A helical minibinder against the sigma 54 modulation protein YhbH

A glycine, the one residue without a side chain, lies between an isoleucine and a cysteine in an exposed strand of the bacterial sigma 54 modulation protein YhbH. This strand and its neighbors formed the site for a 63-residue minibinder with two helices. All structures and binding effects described here were computed, and none was measured.

Target sequence: MEFPLDISFRNMDPSEAVETRIREKAAKLGRLYNRIIGCTVVVEAPHRHHHKGKLYSVHIDISVPGKDLVVDRAKPLDHAHEDVYLAVRDAFNAAERQLEDHARRMRGDVKNHPAARDGAVPPAE

Starting binder: MWTEEEIEQLEKDYRRLLGRLYRRLKRLGFSREEIRRKINRFAGYFRRRIREYRRERRRRRRQ

The two are predicted to dock like this:
């Protein structure tokens, strides 16, 4: 993984298992797009003992050159997000879609002329 | 190859990332001290990366 990653837990103790899963998902983002500058993830547990649904929220911010891609899954969803791992999975699936759309738009900006695509692949150095 | 303009853009992107991290953590209620620690870790990483890129650029300009 070639970019810094911050993982923060809100309203819960940090979990090595959840961190490991998040690092795996973030590494996949780096394989999908090689120009990620950095990524921040916040996992927020529901308030203990008082919330119906007990829904987790996962917030992802991906910085790329000149732009930020934001996934904010704070609103309550169905029962699937009572499991923190499902909340993480869904948040990263949304992040992957945004990243793929971003990559496609970068290619689409030059879609009408092949010569205009010379900036699409940076040097390996 | 890193041009001066590309290095400057990277610095702007790092500042933007740090600003967004700060605002998100503050909005979610993290303590000032915890936010400062996280920001300082990222800032240290970015400073090292920028220094490395400028060192590489200086070497190539000697030729």
């Amino acid at each position: 993984m070639e970019f810094p990653l911050d993982i923060s837990f809100r309203n819960m103790d940090p979990s090595e298992a959840v961190e490991t899963r998040i690092r795996e998902k973030a590494a996949k983002l780096g394989r999908l797009y090689n120009r990620i500058i950095g990524c921040t993830v916040v996992v927020e547990a529901p308030h203990r003992h008082h919330h119906k649904g007990k829904l987790y929220s996962v917030h992802i911010d991906i910085s790329v050159p000149g732009k930020d891609l934001v996934v904010d899954r704070a609103k309550p969803l169905d029962h699937a997000h009572e499991d923190v791992y499902l909340a993480v999975r869904d948040a990263f699936n949304a992040a992957e879609r945004q990243l793929e759309d971003h990559a496609r738009r970068m290619r689409g900006d030059v879609k009408n002329h092949p010569a205009a695509r010379d900036g699409a692949v940076p040097p390996a150095e | 190859m890193w041009t001066e303009e590309e290095i400057e853009q990277l610095e702007k992107d790092y500042r933007r990332l740090l600003g967004r991290l700060y605002r998100r953590l503050k909005r979610l209620g993290f303590s000032r001290e915890e936010i400062r620690r996280k920001i300082n870790r990222f800032a240290g990483y970015f400073r090292r990366r920028i220094r490395e890129y400028r060192r590489e650029r200086r070497r190539r300009r000697r030729q």

The binder's first helix ran past the target's Ile37, Gly38 and Thr40 and presented arginines to Asp61, Asp68 and Asp72. Its second helix lay against the target's Pro4 and Asp6. Each trial altered the binder and was compared with the parent sequence, the best design up to that point.

With D13V/F30V, the first trial, the binder showed a large loss in predicted affinity. Asp13, in the first helix, had rested against the target's Ile37 and Pro65 and hydrogen-bonded to the Gly66 backbone. Phe30, in the loop between the helices, had covered the target's Ser8, Phe9 and Arg10. Valine offers neither that hydrogen bond nor a broad ring, but no reliable complex emerged, and the two effects could not be separated.

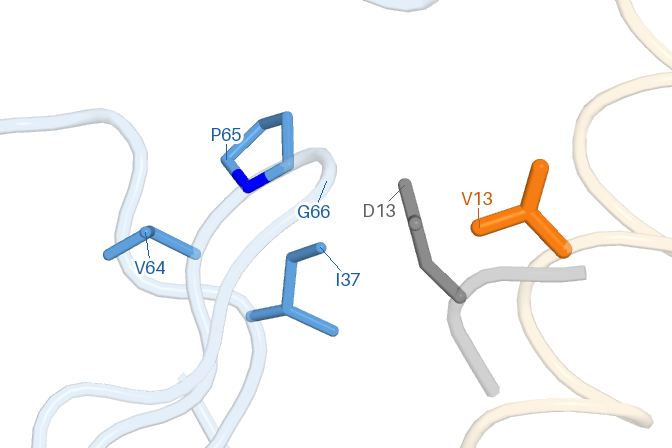
D13V near the target's Ile37, Pro65 and Gly66, with the old side chain in gray, the new one in orange and target residues in blue. The close-ups each come from a single predicted structure, whose polar contacts are dashed; a bond that most other predictions lack is treated as absent in the text.

For R16H/R20N/K38W, the computed verdict was a heavy loss. Three salt bridging side chains were replaced at once: Arg16 had paired with the target's Asp68, Arg20 with Asp61 and Asp68, and Lys38 of the second helix with Asp6. The variant could not be placed with confidence, plausibly because so much charge complementarity was gone.

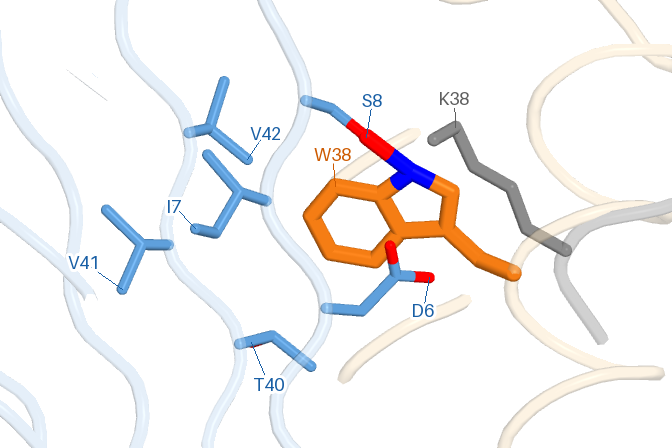
K38W near the target's Asp6, Ile7 and Ser8.

The prediction for R27D/E52R was a gain. Neither position, one in each helix, touched the target steadily before or after, and the net charge stayed the same. Elsewhere, the binder's Leu28 settled against the target's Arg10, while Arg16 and Arg20 each lost some packing. These contacts did not explain the gain. The variant became the parent sequence.

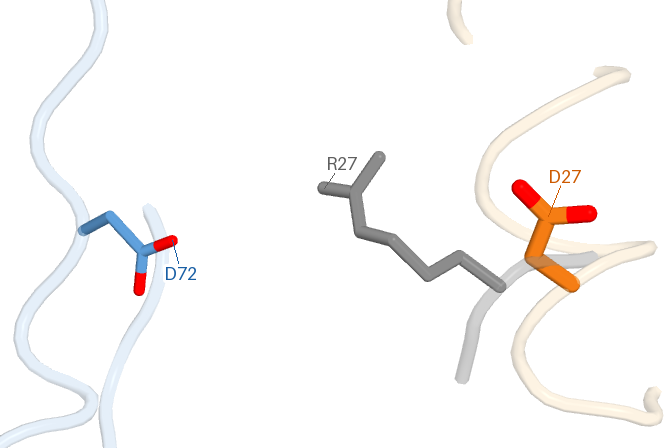
R27D with the target's Asp72.

As modelled, M1N/L28K/Y45D made binding weaker. Lys28 gave up leucine's contact with the target's Val42 but added a salt bridge to Glu44 and a hydrogen bond to His59. In the second helix, Asp45 still touched the target's Pro4 but lost tyrosine's packing on Phe3 and its hydrogen bonds to the Glu2 and Phe3 backbone. The binder's Met1 had only grazed the target. The lost tyrosine may have outweighed the new polar contacts, although it was not tested alone.

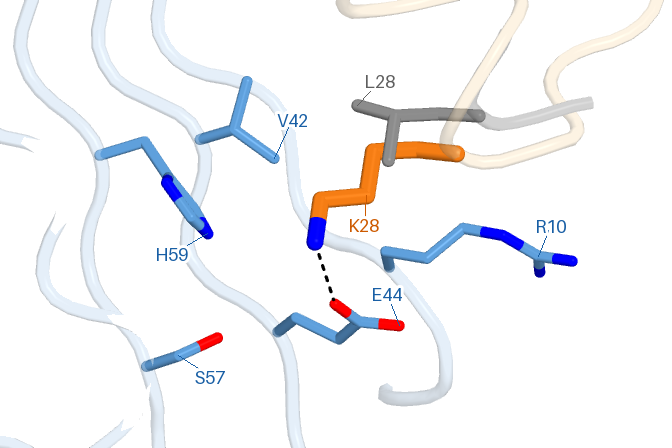
L28K among the target's Arg10, Val42, Glu44 and His59.

Introduced next, F42L improved predicted binding. Phe42, in the second helix, had spread over the target's Pro4, Leu5, Asp6 and Thr40, whereas leucine touched only Pro4. The binder's Arg16 regained its packing on the target's Asp68, and Leu17 and Leu28 each lost a contact. A smaller hydrophobic side chain perhaps let the helix sit more comfortably, but the contacts alone gave no clear reason. Leu42 was carried forward.

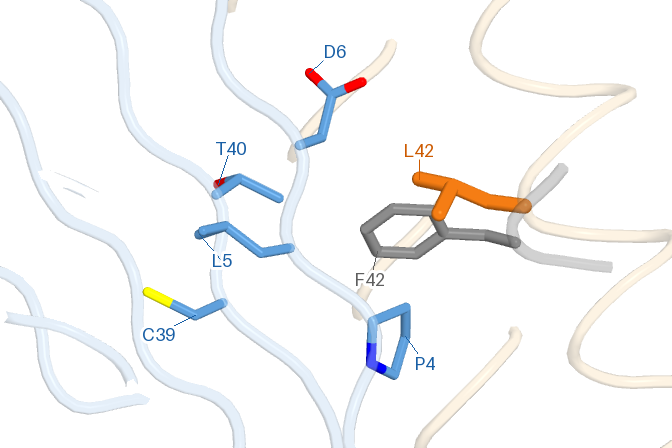
F42L beside the target's Pro4, Leu5, Asp6 and Thr40.

K38R counted as a setback for predicted binding. Arginine preserved lysine's salt bridge to the target's Asp6 and its hydrogen bonds to Ser8 and the Ile7 backbone, and it also leaned on Ser8. No missing contact accounted for the result. The compact amino group of lysine may simply have fitted this spot better than a broad guanidinium group.

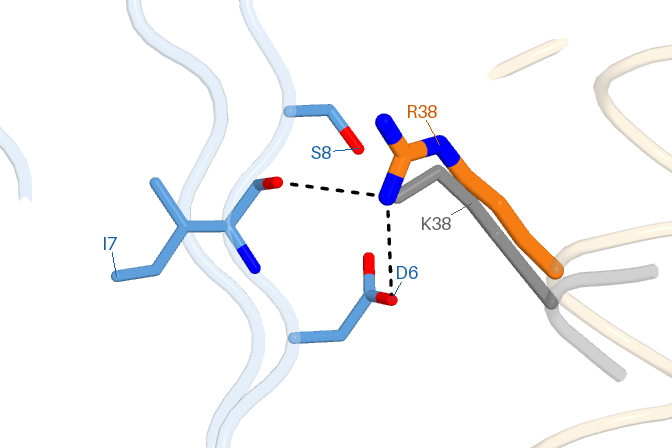
K38R with the target's Asp6, Ile7 and Ser8.

After R16N/F46V, computed affinity fell far below that of the parent sequence. Arg16 had reached the target's Asp68 and the backbone of Val64 and Lys67, while Phe46, in the second helix, had rested on Pro4. Neither shorter replacement held a steady contact. Both helices thus lost a hold, and either loss could have dominated.

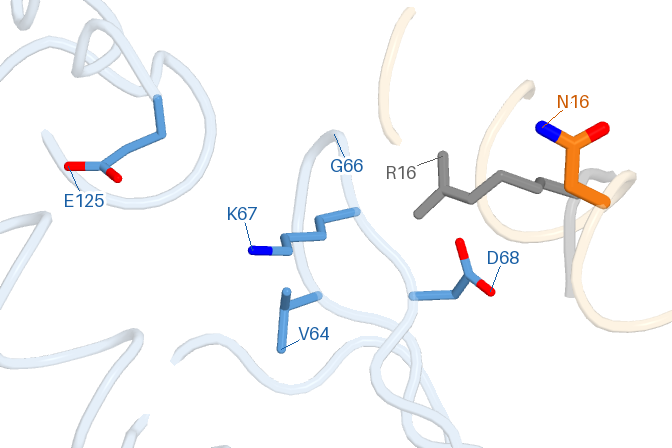
R16N near the target's Val64, Gly66, Lys67 and Asp68.

The modelled result for L17Q/R20K was also a large loss. Gln17 stayed over the target's Gly38 but lost leucine's contact with Ser63. Lys20 kept the salt bridge to the target's Asp68 and dropped the one to Asp61. Arginine can span two carboxylates more readily than lysine, and a polar amide is costly to bury, so both changes may have contributed.

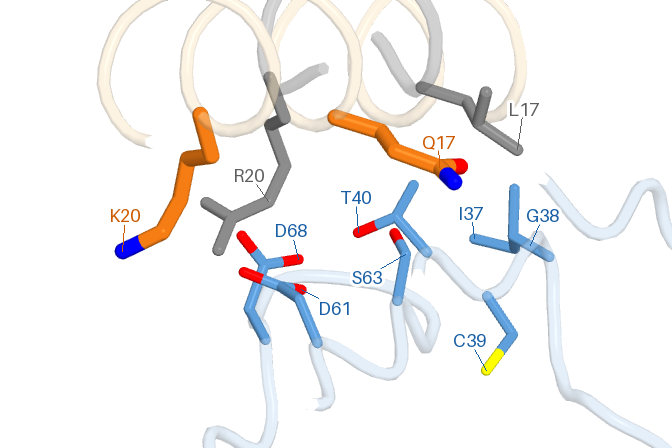
L17Q/R20K facing the target's Gly38, Asp61, Ser63 and Asp68.

The call for R16K was essentially no change in predicted binding. Lysine kept none of arginine's steady contacts with the target's Val64, Gly66, Lys67 and Asp68, although the binder's Leu17, Arg20 and Leu42 each picked up a contact. Those arginine interactions therefore seemed dispensable, at least while the position stayed positive, which cast more suspicion on F46V in the earlier pair. The parent sequence kept Arg16.

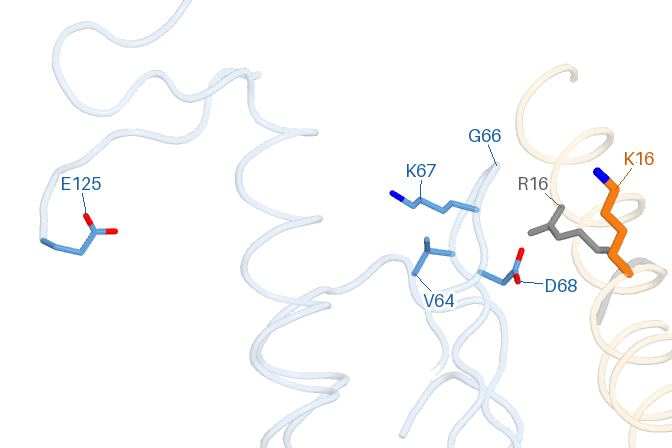
R16K near the target's Val64, Gly66, Lys67 and Asp68.

By prediction, L10M/D13V/R49N made binding stronger. Met10 only brushed the target's Ile37, where leucine had packed. Val13 lay against Ile37 but gave up aspartate's contacts with Pro65 and Gly66, and Asn49 preserved a hydrogen bond to the target's Glu2 backbone. The binder shifted, bringing its Trp2 onto the target's Arg35, Ile37 and Pro65. This new hydrophobic cover may explain the gain, though no single change could be credited. All three entered the parent sequence. Valine at position 13, part of the first trial, was evidently acceptable in this setting.

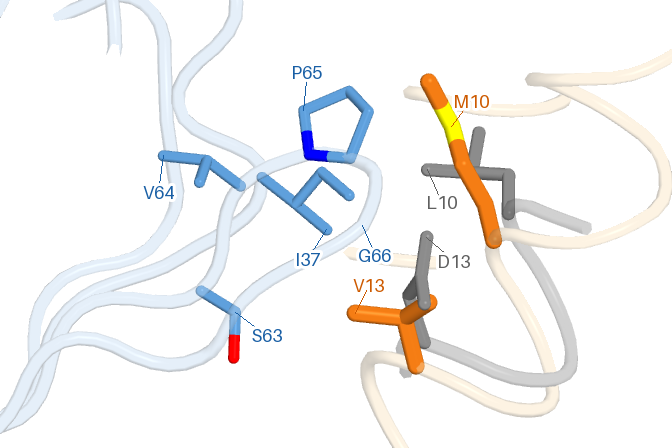
L10M and D13V beside the target's Ile37, Pro65 and Gly66.

In this new parent sequence, E6I severely impaired predicted binding. Glu6, early in the first helix, had formed a salt bridge with the target's Arg35, and isoleucine made no lasting contact. The binder's Trp2 also left the target's Arg35, Ile37 and Pro65. The charge pair had probably helped hold the amino terminus where the tryptophan could pack.

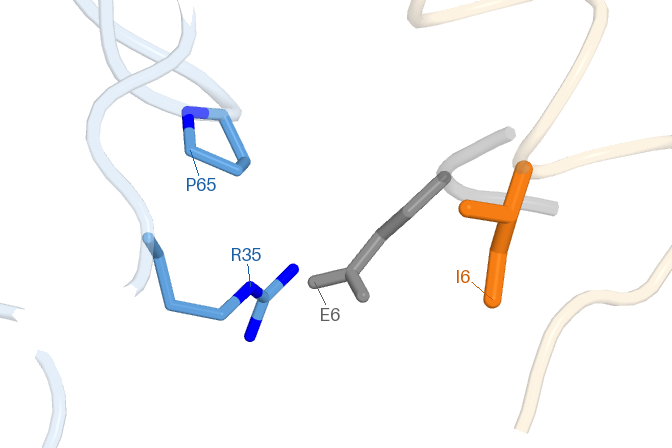
E6I near the target's Arg35 and Pro65.

F46H was judged unfavorable for modelled binding. Phe46 by now lay across the target's Pro4, Ile37 and Gly38. Histidine made only glancing contact with Pro4, and the binder's Trp2 lost Ile37. A smaller, more polar ring apparently covered this nonpolar patch less well.

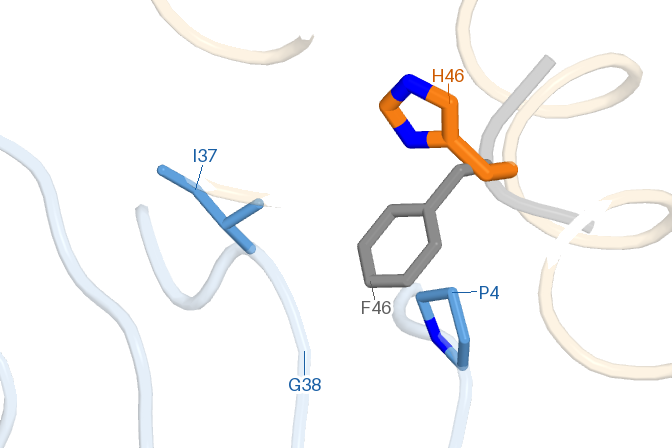
F46H facing the target's Pro4, Ile37 and Gly38.

With L17S, the binder suffered a large drop in expected affinity. Leu17 had filled the space over the target's Gly38, Thr40, Asp61 and Ser63, a surface that serine hardly reached. The binder's Arg20 also lost its packing on the target's Asp61 and its hydrogen bond to Ser63, despite new contacts nearby from Val13. Together with the glutamine variant, this suggested a need for hydrophobic bulk where the target's glycine leaves room.

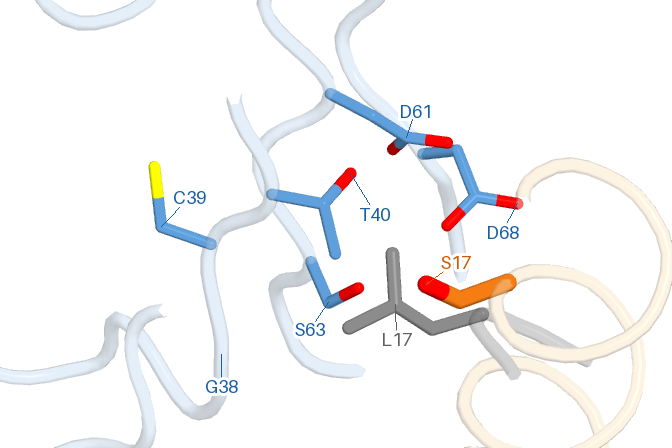
L17S over the target's Gly38, Thr40, Asp61 and Ser63.

For F46R, the computed verdict was a severe loss. Arginine made no steady contact with the target's Pro4, Ile37 or Gly38, and the binder's Tyr14 took up contacts with Pro4 and Ile37 without making good the deficit. Given the valine and histidine variants, the patch seemed to prefer a side chain that was both large and nonpolar.

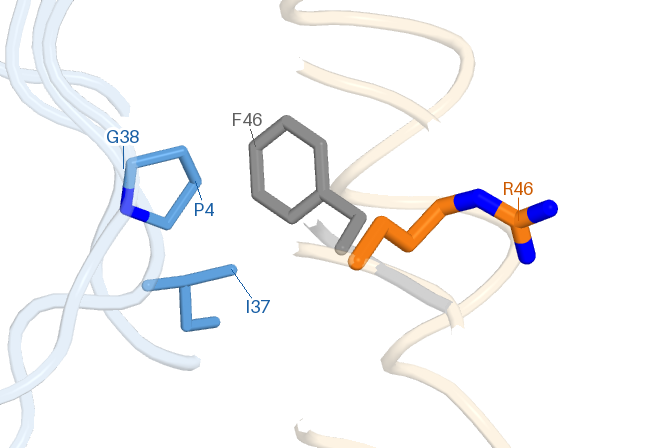
F46R near the target's Pro4, Ile37 and Gly38.

The prediction for F30H/K38A/N49G was a loss. Phe30 had covered the target's Ser8 and Arg10, Lys38 had bonded to Asp6, Ile7 and Ser8, and Asn49 had reached the Glu2 backbone. None of the replacements engaged the target steadily, and the binder adopted a different pose. The three residues probably helped set its orientation, in unknown shares.

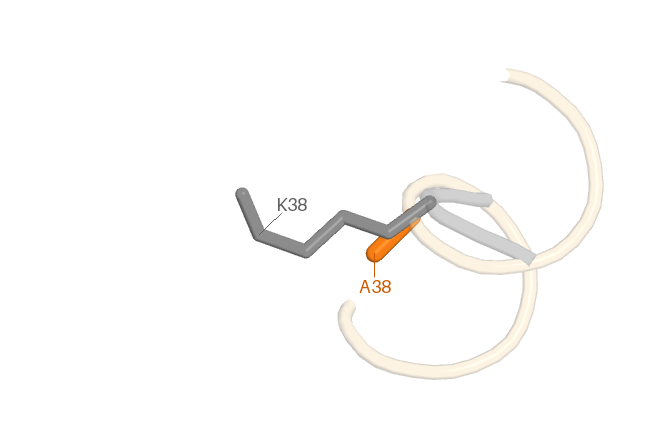
K38A, with the old binder laid onto the new pose and no target residue near enough to draw.

As modelled, R24H/F30E made binding much weaker. Arg24, in the first helix, had packed against and hydrogen-bonded to the target's His59. His24 met the target's Ser8 instead, while Glu30 lost the phenylalanine's contacts with Ser8 and Arg10. The binder shifted, drawing Leu17 off the target's Gly38, Thr40 and Asp61. That disruption of central packing may have been the main cost.

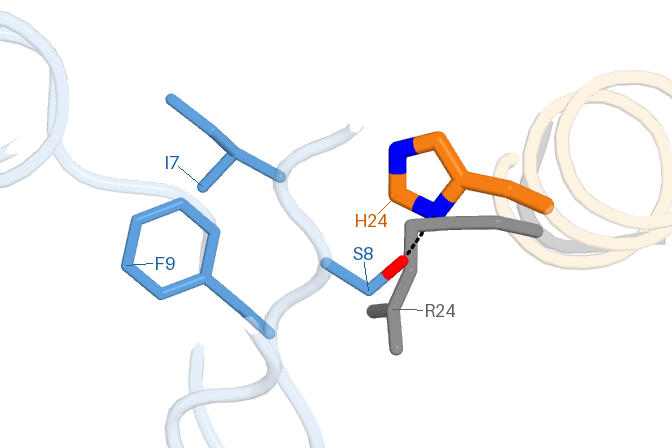
R24H near the target's Ile7, Ser8 and Phe9, with the old binder laid onto the new pose.

When introduced together, R20K/F46Q greatly impaired predicted binding, and no dependable complex was obtained. Arg20 had linked the target's Asp61, Ser63 and Asp68, and Phe46 had covered Pro4, Ile37 and Gly38. The result agreed with earlier losses at both positions, although Arg20 was never changed alone.

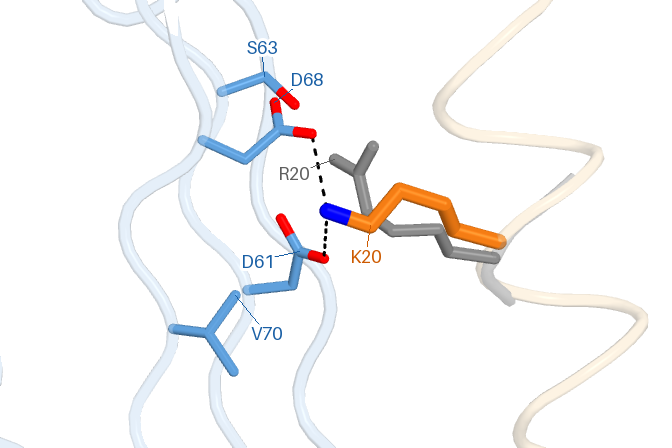
R20K near the target's Asp61, Ser63 and Asp68.

The best design overall was therefore the parent sequence carrying L10M/D13V/R27D/F42L/R49N/E52R. Its predicted binding was far better than that of the starting binder, and its interface was modelled with confidence. In this complex, the binder's Arg52 formed a salt bridge with the target's Glu2.

Final binder: MWTEEEIEQMEKVYRRLLGRLYRRLKDLGFSREEIRRKINRLAGYFRRNIRRYRRERRRRRRQ

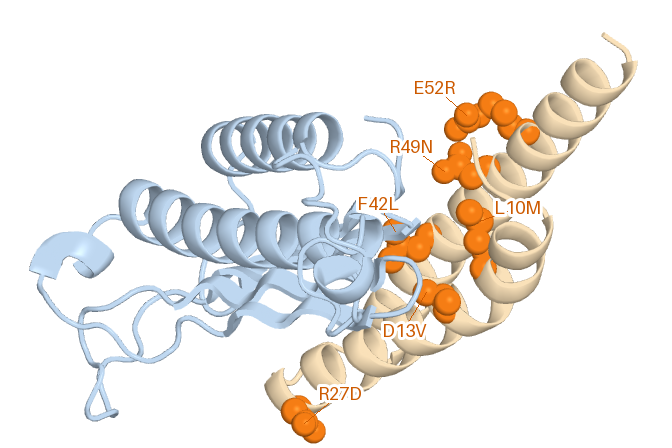
The final complex, with the target in pale blue, the binder in pale orange and side chains that differ from the start as orange spheres.

For this target, the predictions favor a hydrophobic center bordered by well-placed charges. Single changes gave the clearest support to leucine at binder position 17, over the target's Gly38 and Thr40, and phenylalanine at 46, across Pro4 and Ile37. They also supported glutamate at 6 for the target's Arg35, apparently steadying the binder's Trp2, lysine over arginine at 38 for the target's Asp6, and leucine over phenylalanine at 42. Combined changes pointed, less firmly, to arginine at 20 for the target's Asp61 and Asp68, arginine at 24 for His59, phenylalanine at 30 for Ser8 and Arg10, and tyrosine at 45 for Phe3 and Pro4. Position 16 accepted either arginine or lysine. The predictions argue against small, polar or charged replacements at 17 and 46, against removing the charge at 6, and against assuming that a side chain with more contacts will bind better.